# Fitting a minibinder to a YgiT-type zinc finger protein

A methionine projects from a helix of the target, a YgiT-type zinc finger domain-containing protein from Paenibacillus. Small residues and glutamates follow it along the helix, and neighboring strands complete the site. Two helices of a 93-residue minibinder lie against this surface.

Target: MALNSDSLSSLNLTEEELIMLKIKAAMYTNGDTQEYIKGLILSDKRSVPDYKAYCTSCHDVKEMISVNRNEEFILSECESSMRVVVESVPKHKCSKCGSITSNMKLSAAIEEALETKLPNMRSDEKIPFQVLVS

Starting binder: SNPLYLSDEELKKKIMRQLRRARREYSDDILEIVDEGREEGDLEAAVEFLRDQFNHLFEEYVEWAAERHGASLEKVIEMLKELLEEVIDEIVN

Modelled complex:
């Protein structure tokens, strides 16, 4: 994410929020807004929330409970595929039927992160999710 | 935000990866649906049900992918429709 003034305007920050960002950067990173935001991203330890979402097994919107499961990613499209297991990926479990659904936006983002590491990876490697995102 | 702009071919490859992951994740459910359709002599109904389930599953993903890659939502939806038919064909044939 680019943190110049044009990039920040795309986030629709209010004037007050922008002023607060400048104050916090001054306090914690000597005015370096990019370093401040990068530090927040890397230090975010919040729990993954429960939410309401469509359950494909119930065919209806249900309460979904946050759980962690291993997820397999298949990379390297046409030549030779590389299989990587990411351990403890956040997923959601239907509170009614127990069906587990992947967060497809998260899975796509994990795939992009793995692709940046592809030259240094071996097939059948296992990577803890928290290692990938820390 | 800075989209990761992709060619149509590259974007289709990413969409197809997600479709194939979903197929693997829900393989038992998909098999049951197809088997019931064949037993009842109504494979077309099973295919329509699969299509609807995949469209529900991908509803939020197409919005995300359009924004992530700087493509119109309509374009990504059309790509999904085309690729989903390929995946369904692989499932039933």
């Amino acid at each position: 994410m680019a943190l110049n003034s044009d990039s920040l305007s795309s986030l629709n920050l209010t004037e007050e929020e922008l002023i607060m960002l400048k104050i916090k950067a001054a306090m914690y990173t000597n005015g370096d807004t990019q370093e401040y935001i990068k530090g927040l991203i890397l230090s975010d330890k919040r729990s993954v929330p429960d939410y309401k979402a469509y359950c494909t097994s119930c065919h209806d919107v249900k309460e979904m409970i946050s759980v962690n499961r291993n997820e397999e990613f298949i990379l390297s499209e046409c030549e030779s595929s590389m299989r990587v297991v990411v351990e403890s990926v956040p997923k959601h479990k239907c509170s009614k039927c127990g069906s587990i659904t992947s967060n497809m936006k998260l899975s796509a983002a994990i795939e992009e992160a793995l692709e940046t590491k592809l030259p240094n990876m071996r097939s059948d490697e296992k990577i803890p999710f928290q290692v990938l995102v820390s | 935000s800075n989209p990761l702009y992709l060619s149509d071919e590259e974007l289709k490859k990413k969409i197809m990866r997600q479709l194939r992951r979903a197929r693997r994740e829900y393989s038992d459910d998909i098999l049951e649906i197809v088997d019931e359709g064949r037993e009842e002599g109504d494979l077309e109904a099973a295919v329509e049900f699969l299509r609807d389930q995949f469209n529900h599953l991908f509803e939020e993903y197409v919005e995300w992918a359009a924004e992530r890659h700087g493509a119109s939502l309509e374009k990504v939806i059309e790509m999904l429709k085309e690729l989903l038919e390929e995946v369904i064909d692989e499932i039933v044939n």

All structures and binding effects described here are computed, not measured. Substitutions are always in the binder, and each variant is built on the running best, initially the starting design.

## R21D, F49S and H56F

Is this variant predicted to bind less well than the running best?

Result: Yes, much weaker binding is predicted. Binder Arg21 forms salt bridges with target Glu71 and Glu111, which aspartate would probably repel. Binder Phe49 and His56, resting on target His59 and Tyr54, also change. No reliable pose emerges, so the cause is uncertain.

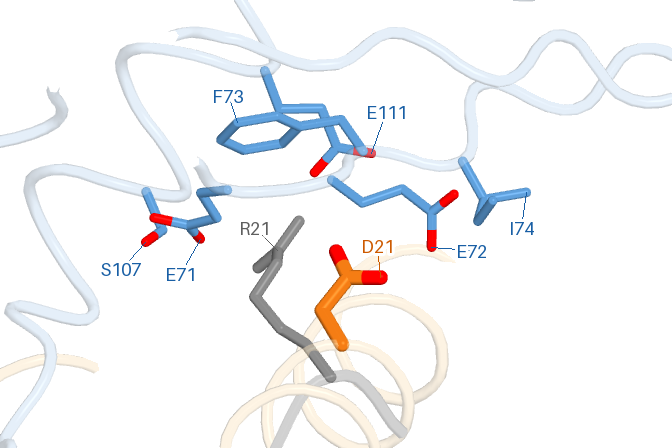
R21D near target Glu71, Phe73 and Glu111, with the old side chain gray, the new one orange and target residues blue. Here and below, any dashes link polar atoms that lie close in one sampled model; the description keeps to bonds found in a majority of the models.

## Q18Y, F49N and H56L

How would these substitutions change the interaction with the target?

Result: They are predicted to weaken it greatly. Bulky tyrosine replaces binder Gln18, which hydrogen-bonds to target Glu111, and the rings facing target His59 and Tyr54 disappear. The variant cannot be placed with confidence, leaving its contacts unknown.

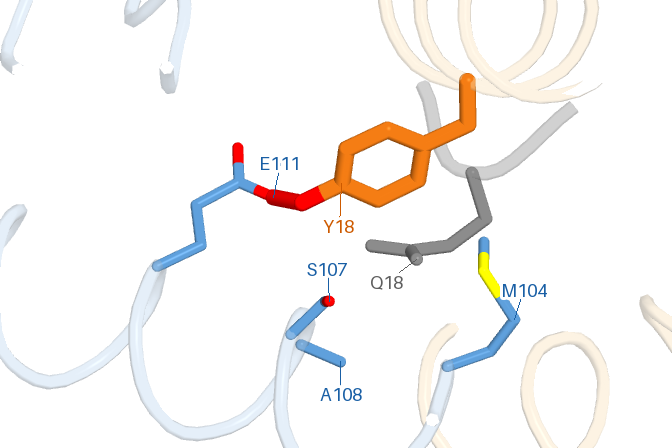
Q18Y beside target Met104, Ser107, Ala108 and Glu111.

## K14A, F49Y and H56R

What happens to predicted binding in this variant?

Result: It likely drops sharply. Alanine cannot keep binder Lys14's salt bridge to target Glu115, and the partners of target His59 and Tyr54 change again. Without a dependable pose, these effects cannot be separated.

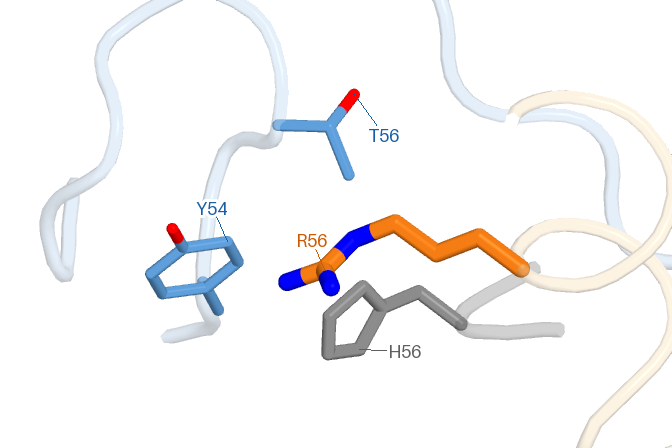
H56R beside target Tyr54 and Thr56.

## Q18M, R24M and W64E

Do these substitutions undermine what the running best does well?

Result: Yes, severely, according to the prediction. Binder Trp64 covers target Lys105 and Ala108, a surface glutamate would probably cover poorly. The methionines replace binder residues touching target Glu111 and Ile74, but the pose is too uncertain to judge them.

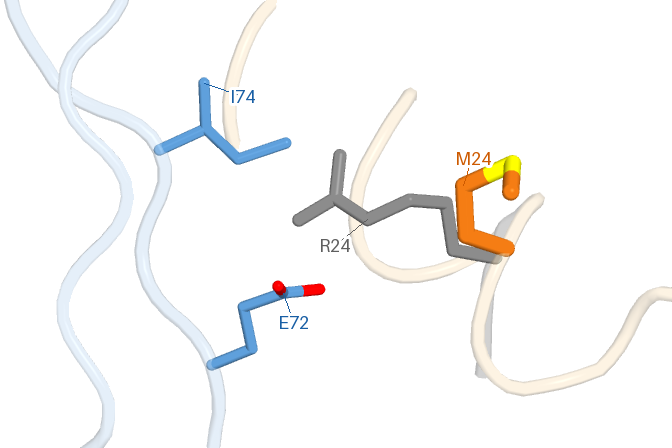
R24M near target Glu72 and Ile74, overlaid on the earlier design's pose.

## R17Y, F49H and H56K

What impact do these substitutions have on computed binding strength?

Result: Predicted strength decreases. Binder Arg17 pairs with target Glu77, Glu111 and Glu115, and tyrosine has no charge to offer them. That may matter, though the partners of target His59 and Tyr54 change too, and no trustworthy pose results.

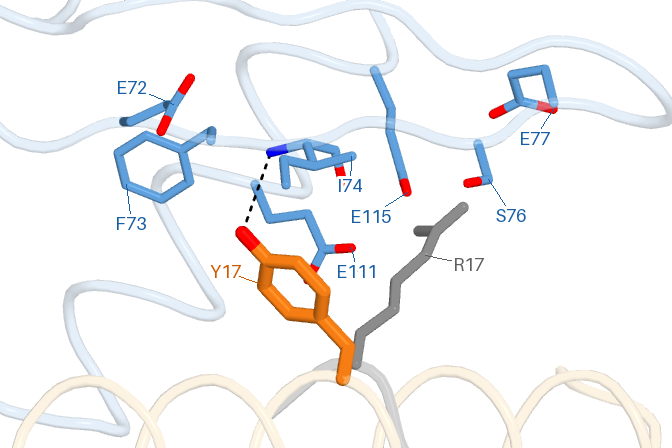
R17Y among target Glu77, Glu111 and Glu115.

## K14Y, R17I and Q53R

Would this variant be expected to bind less well than the running best?

Result: Yes, far weaker binding is expected. Two positive charges facing the target's glutamates vanish, and arginine replaces binder Gln53, which hydrogen-bonds to target Tyr54 and His59. Lost charge pairing is a plausible cause, although the placement is unresolved.

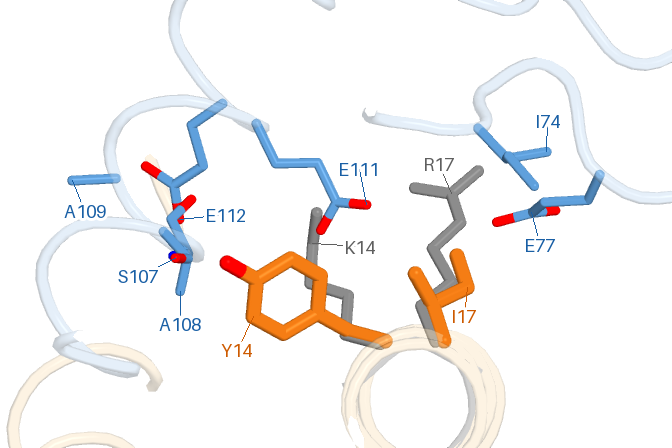
R17I and K14Y near target Glu77, Glu111 and Glu112, overlaid on the earlier design's pose.

## Q18L, R21H and E39R

How would these substitutions alter the interaction?

Result: They are predicted to strengthen it greatly, and this variant becomes the running best. Binder position 18 trades its hydrogen bond to target Glu111 for leucine packing against Met104, Ser107 and Ala108. Binder His21 gives up arginine's salt bridges but still lies against target Phe73, and hydrogen-bonds to Glu71 and the Glu72 backbone.

Binder Arg39, like the glutamate before it, makes no lasting target contact. A closer fit at 18 and 21 may outweigh the lost charge pairs, but no substitution is tested alone.

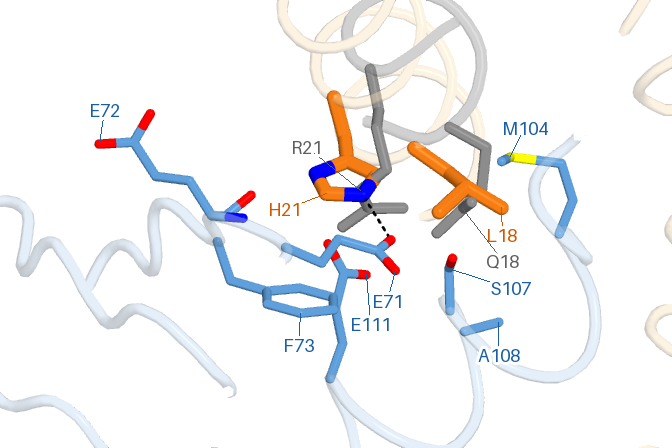
R21H and Q18L near target Glu71, Phe73, Met104 and Ala108.

## H21R, Q53E and W64Y

What happens to modelled binding here?

Result: It likely falls steeply, with no convincing pose. Restoring arginine removes binder His21's ring from target Glu71 and Phe73. Binder Gln53, now hydrogen-bonded to target Thr56, becomes acidic, and a smaller ring replaces binder Trp64 over target Lys105 and Ala108. Any of these could contribute.

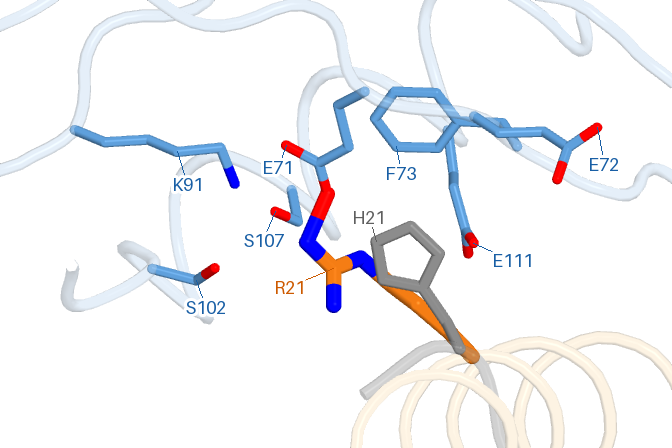
H21R near target Glu71, Glu72 and Phe73.

## H21L, F58Y and W64D

Does this variant undermine the running best's hold on the target?

Result: Yes, a large loss is predicted. Leucine cannot make binder His21's hydrogen bonds, aspartate lacks binder Trp64's broad face, and binder Phe58 gains a hydroxyl near target Met104. These remain chemical suspicions, since the model finds no firm placement.

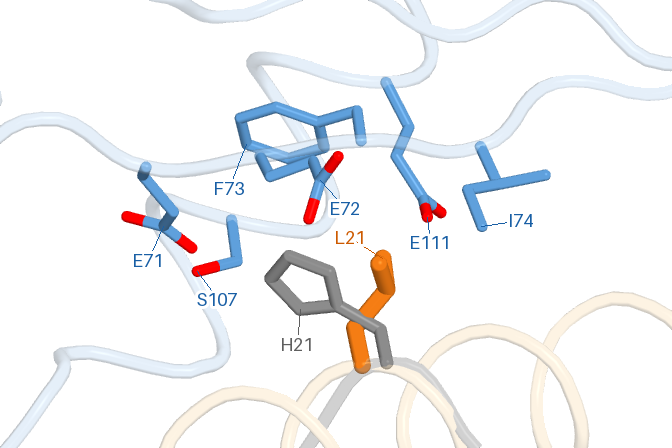
H21L near target Glu71 and Phe73, overlaid on the earlier design's pose.

## L18R, F58L and Y61W

How is predicted binding strength affected?

Result: Computed strength decreases greatly. Binder Arg18 gains a salt bridge to target Glu111 and a hydrogen bond to Ser107, but gives up leucine's contact with Met104. Binder Leu58 and Trp61 still touch that methionine, though Trp61 loses tyrosine's contacts with target Lys105 and Ala108. New polar bonds apparently fail to repay the disturbed packing.

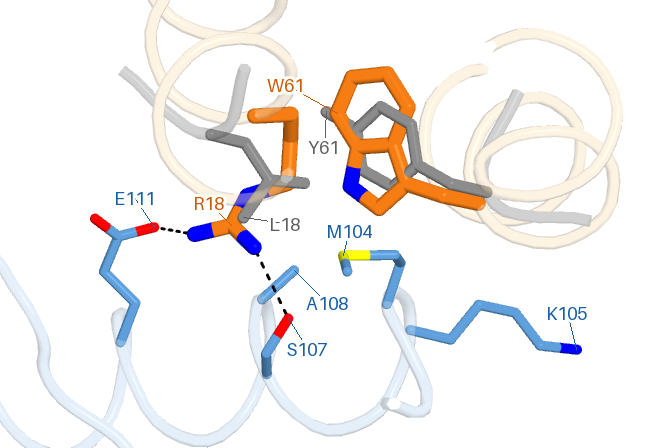
L18R and Y61W near target Met104, Ala108 and Glu111.

## L4I, K14R and E25L

Is weaker binding predicted for this variant than for the running best?

Result: No, better binding is predicted, and this variant becomes the running best. Binder Glu25 pairs with target Lys91 and hydrogen-bonds to Ser102, but sits close to the like-charged Glu71. Leucine gives up those bonds and keeps the packing on Glu71, presumably without the repulsion.

Binder Arg14 reaches target Glu112 as well as lysine's partner Glu115. Binder Ile4, in a loop, newly grazes target Glu112. The gain belongs to the three together.

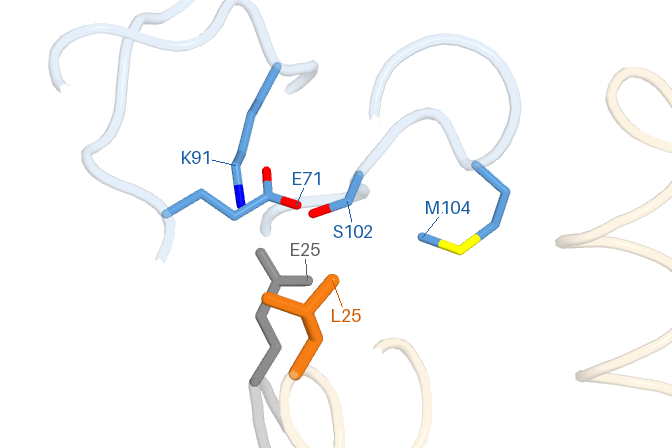
E25L among target Glu71, Lys91, Ser102 and Met104.

## R24E, F58L and E60Y

How would these substitutions change the interaction?

Result: They are expected to weaken it substantially. Binder position 24 loses its contact with target Ile74, and Tyr60, like the glutamate it replaces, only brushes target Lys105. Binder Leu58 still meets target Met104, but binder Tyr61 no longer does, suggesting a looser fit around the methionine.

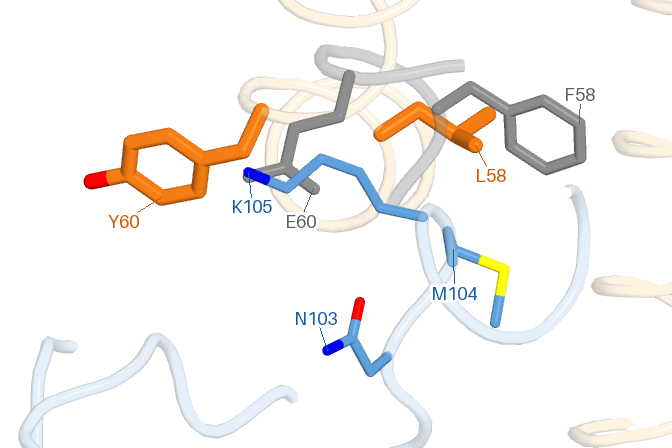
E60Y and F58L near target Asn103, Met104 and Lys105.

## L25N, Y26S and E60S

What becomes of predicted binding in this variant?

Result: It likely goes down. Binder Asn25 stays against target Glu71 and adds a hydrogen bond to the Glu72 backbone, while binder Ser60 remains peripheral. Binder Ser26, however, loses tyrosine's hydrogen bond to the backbone of target Ser102, probably because it is too short.

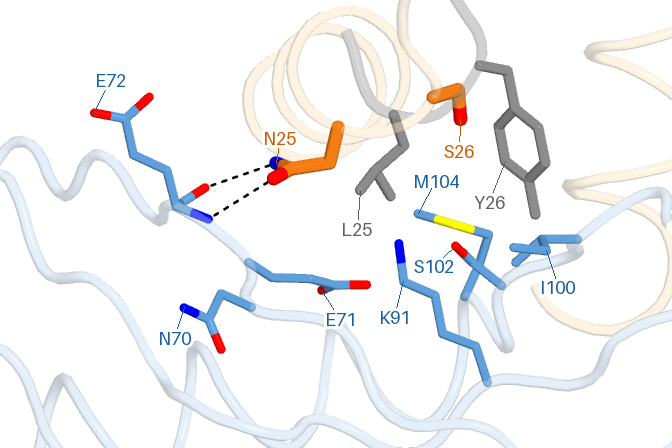
L25N and Y26S near target Glu71, Glu72 and Ser102.

## L25M, Y26Q and F58Y

Do these substitutions erode what the running best achieves?

Result: Yes, the modelled loss is large. Binder Met25 touches target Ser102 as well as Glu71, and binder Tyr58 stays on target Met104. Binder Gln26 also misses the Ser102 backbone bond. That loss may contribute, as may a hydroxyl in the nonpolar surroundings of the methionine.

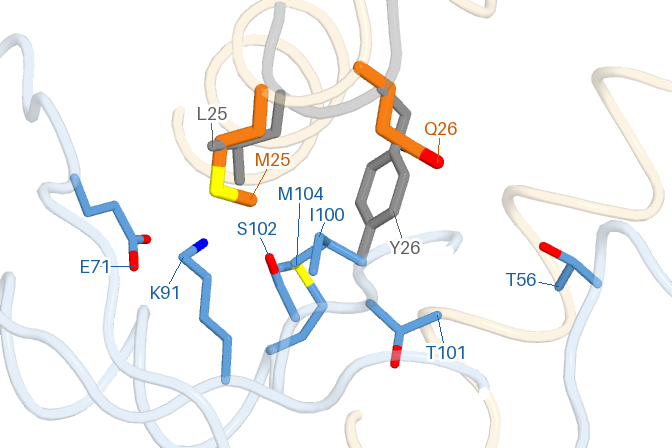
L25M and Y26Q near target Glu71, Ser102 and Met104.

## R14G, F49L and L57F

What is the impact on computed binding strength?

Result: Predicted strength drops greatly. Glycine removes binder Arg14's salt bridges to target Glu112 and Glu115 and may destabilize the binder's helix. Binder Leu49 only skims target His59, where phenylalanine sat snugly. Binder Phe57, though larger than leucine, still makes only glancing contact near target Met104.

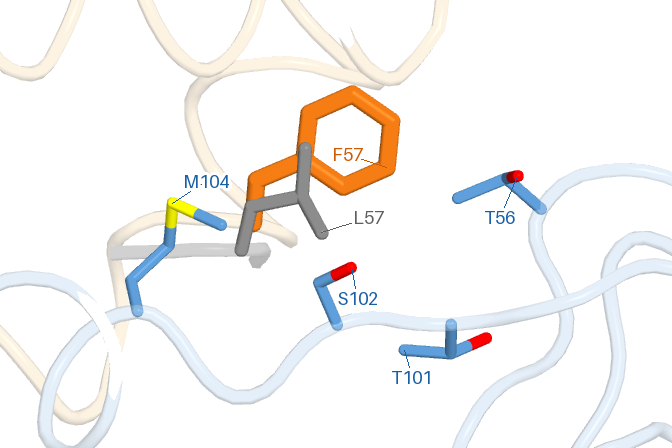
L57F near target Thr56, Thr101, Ser102 and Met104.

## L18M, L57V and F58T

Is this variant expected to bind less well than the running best?

Result: Yes, much weaker binding is expected. Binder Met18 keeps leucine's partners, and binder Val57 settles against target Met104. But binder Thr58 has no lasting target contact, and binder Tyr61 also leaves the methionine. Losing both rings from it is a plausible explanation.

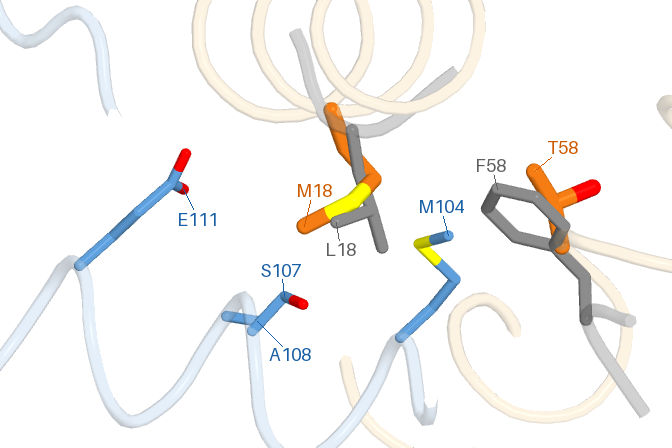
L18M and F58T near target Met104, Ser107 and Ala108.

## The overall best design

The best design carries Q18L, R21H and E39R together with L4I, K14R and E25L. It is predicted to bind far better than the start, with a confidently modelled interface.

Final binder: SNPIYLSDEELKKRIMRLLRHARRLYSDDILEIVDEGRREGDLEAAVEFLRDQFNHLFEEYVEWAAERHGASLEKVIEMLKELLEEVIDEIVN

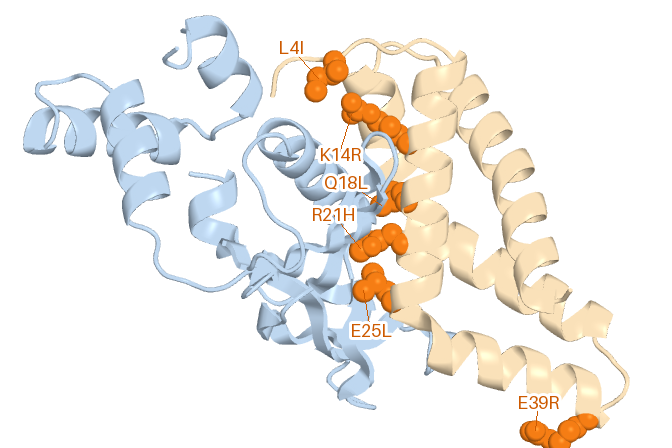
The final complex, with the target pale blue, the binder pale orange and side chains that differ from the start as orange spheres.

## What this target wants from a binder

The predictions favor nonpolar cover for target Met104 and Ala108, supplied by binder Leu18, Phe58, Tyr61 and Trp64. Beside this patch, they favor positive side chains, binder Arg14 and Arg17, facing target Glu111, Glu112 and Glu115. Binder Arg68 and His69 also engage Glu112.

Near target Glu71, the favored pairing is a hydrogen-bonding histidine at binder position 21 and an uncharged leucine at 25. Binder Tyr26 reaches the target's Ser102 backbone, and binder Arg24 rests on target Ile74. Binder Phe49, Gln53 and His56 provide rings and a hydrogen bond along target Tyr54, Thr56 and His59.

The predictions discourage acids facing the target's glutamates, replacing the rings at binder positions 26, 49, 58 and 64, and trading packing on target Met104 for an extra salt bridge. Because every variant changes several residues at once, these preferences are inferred from combinations.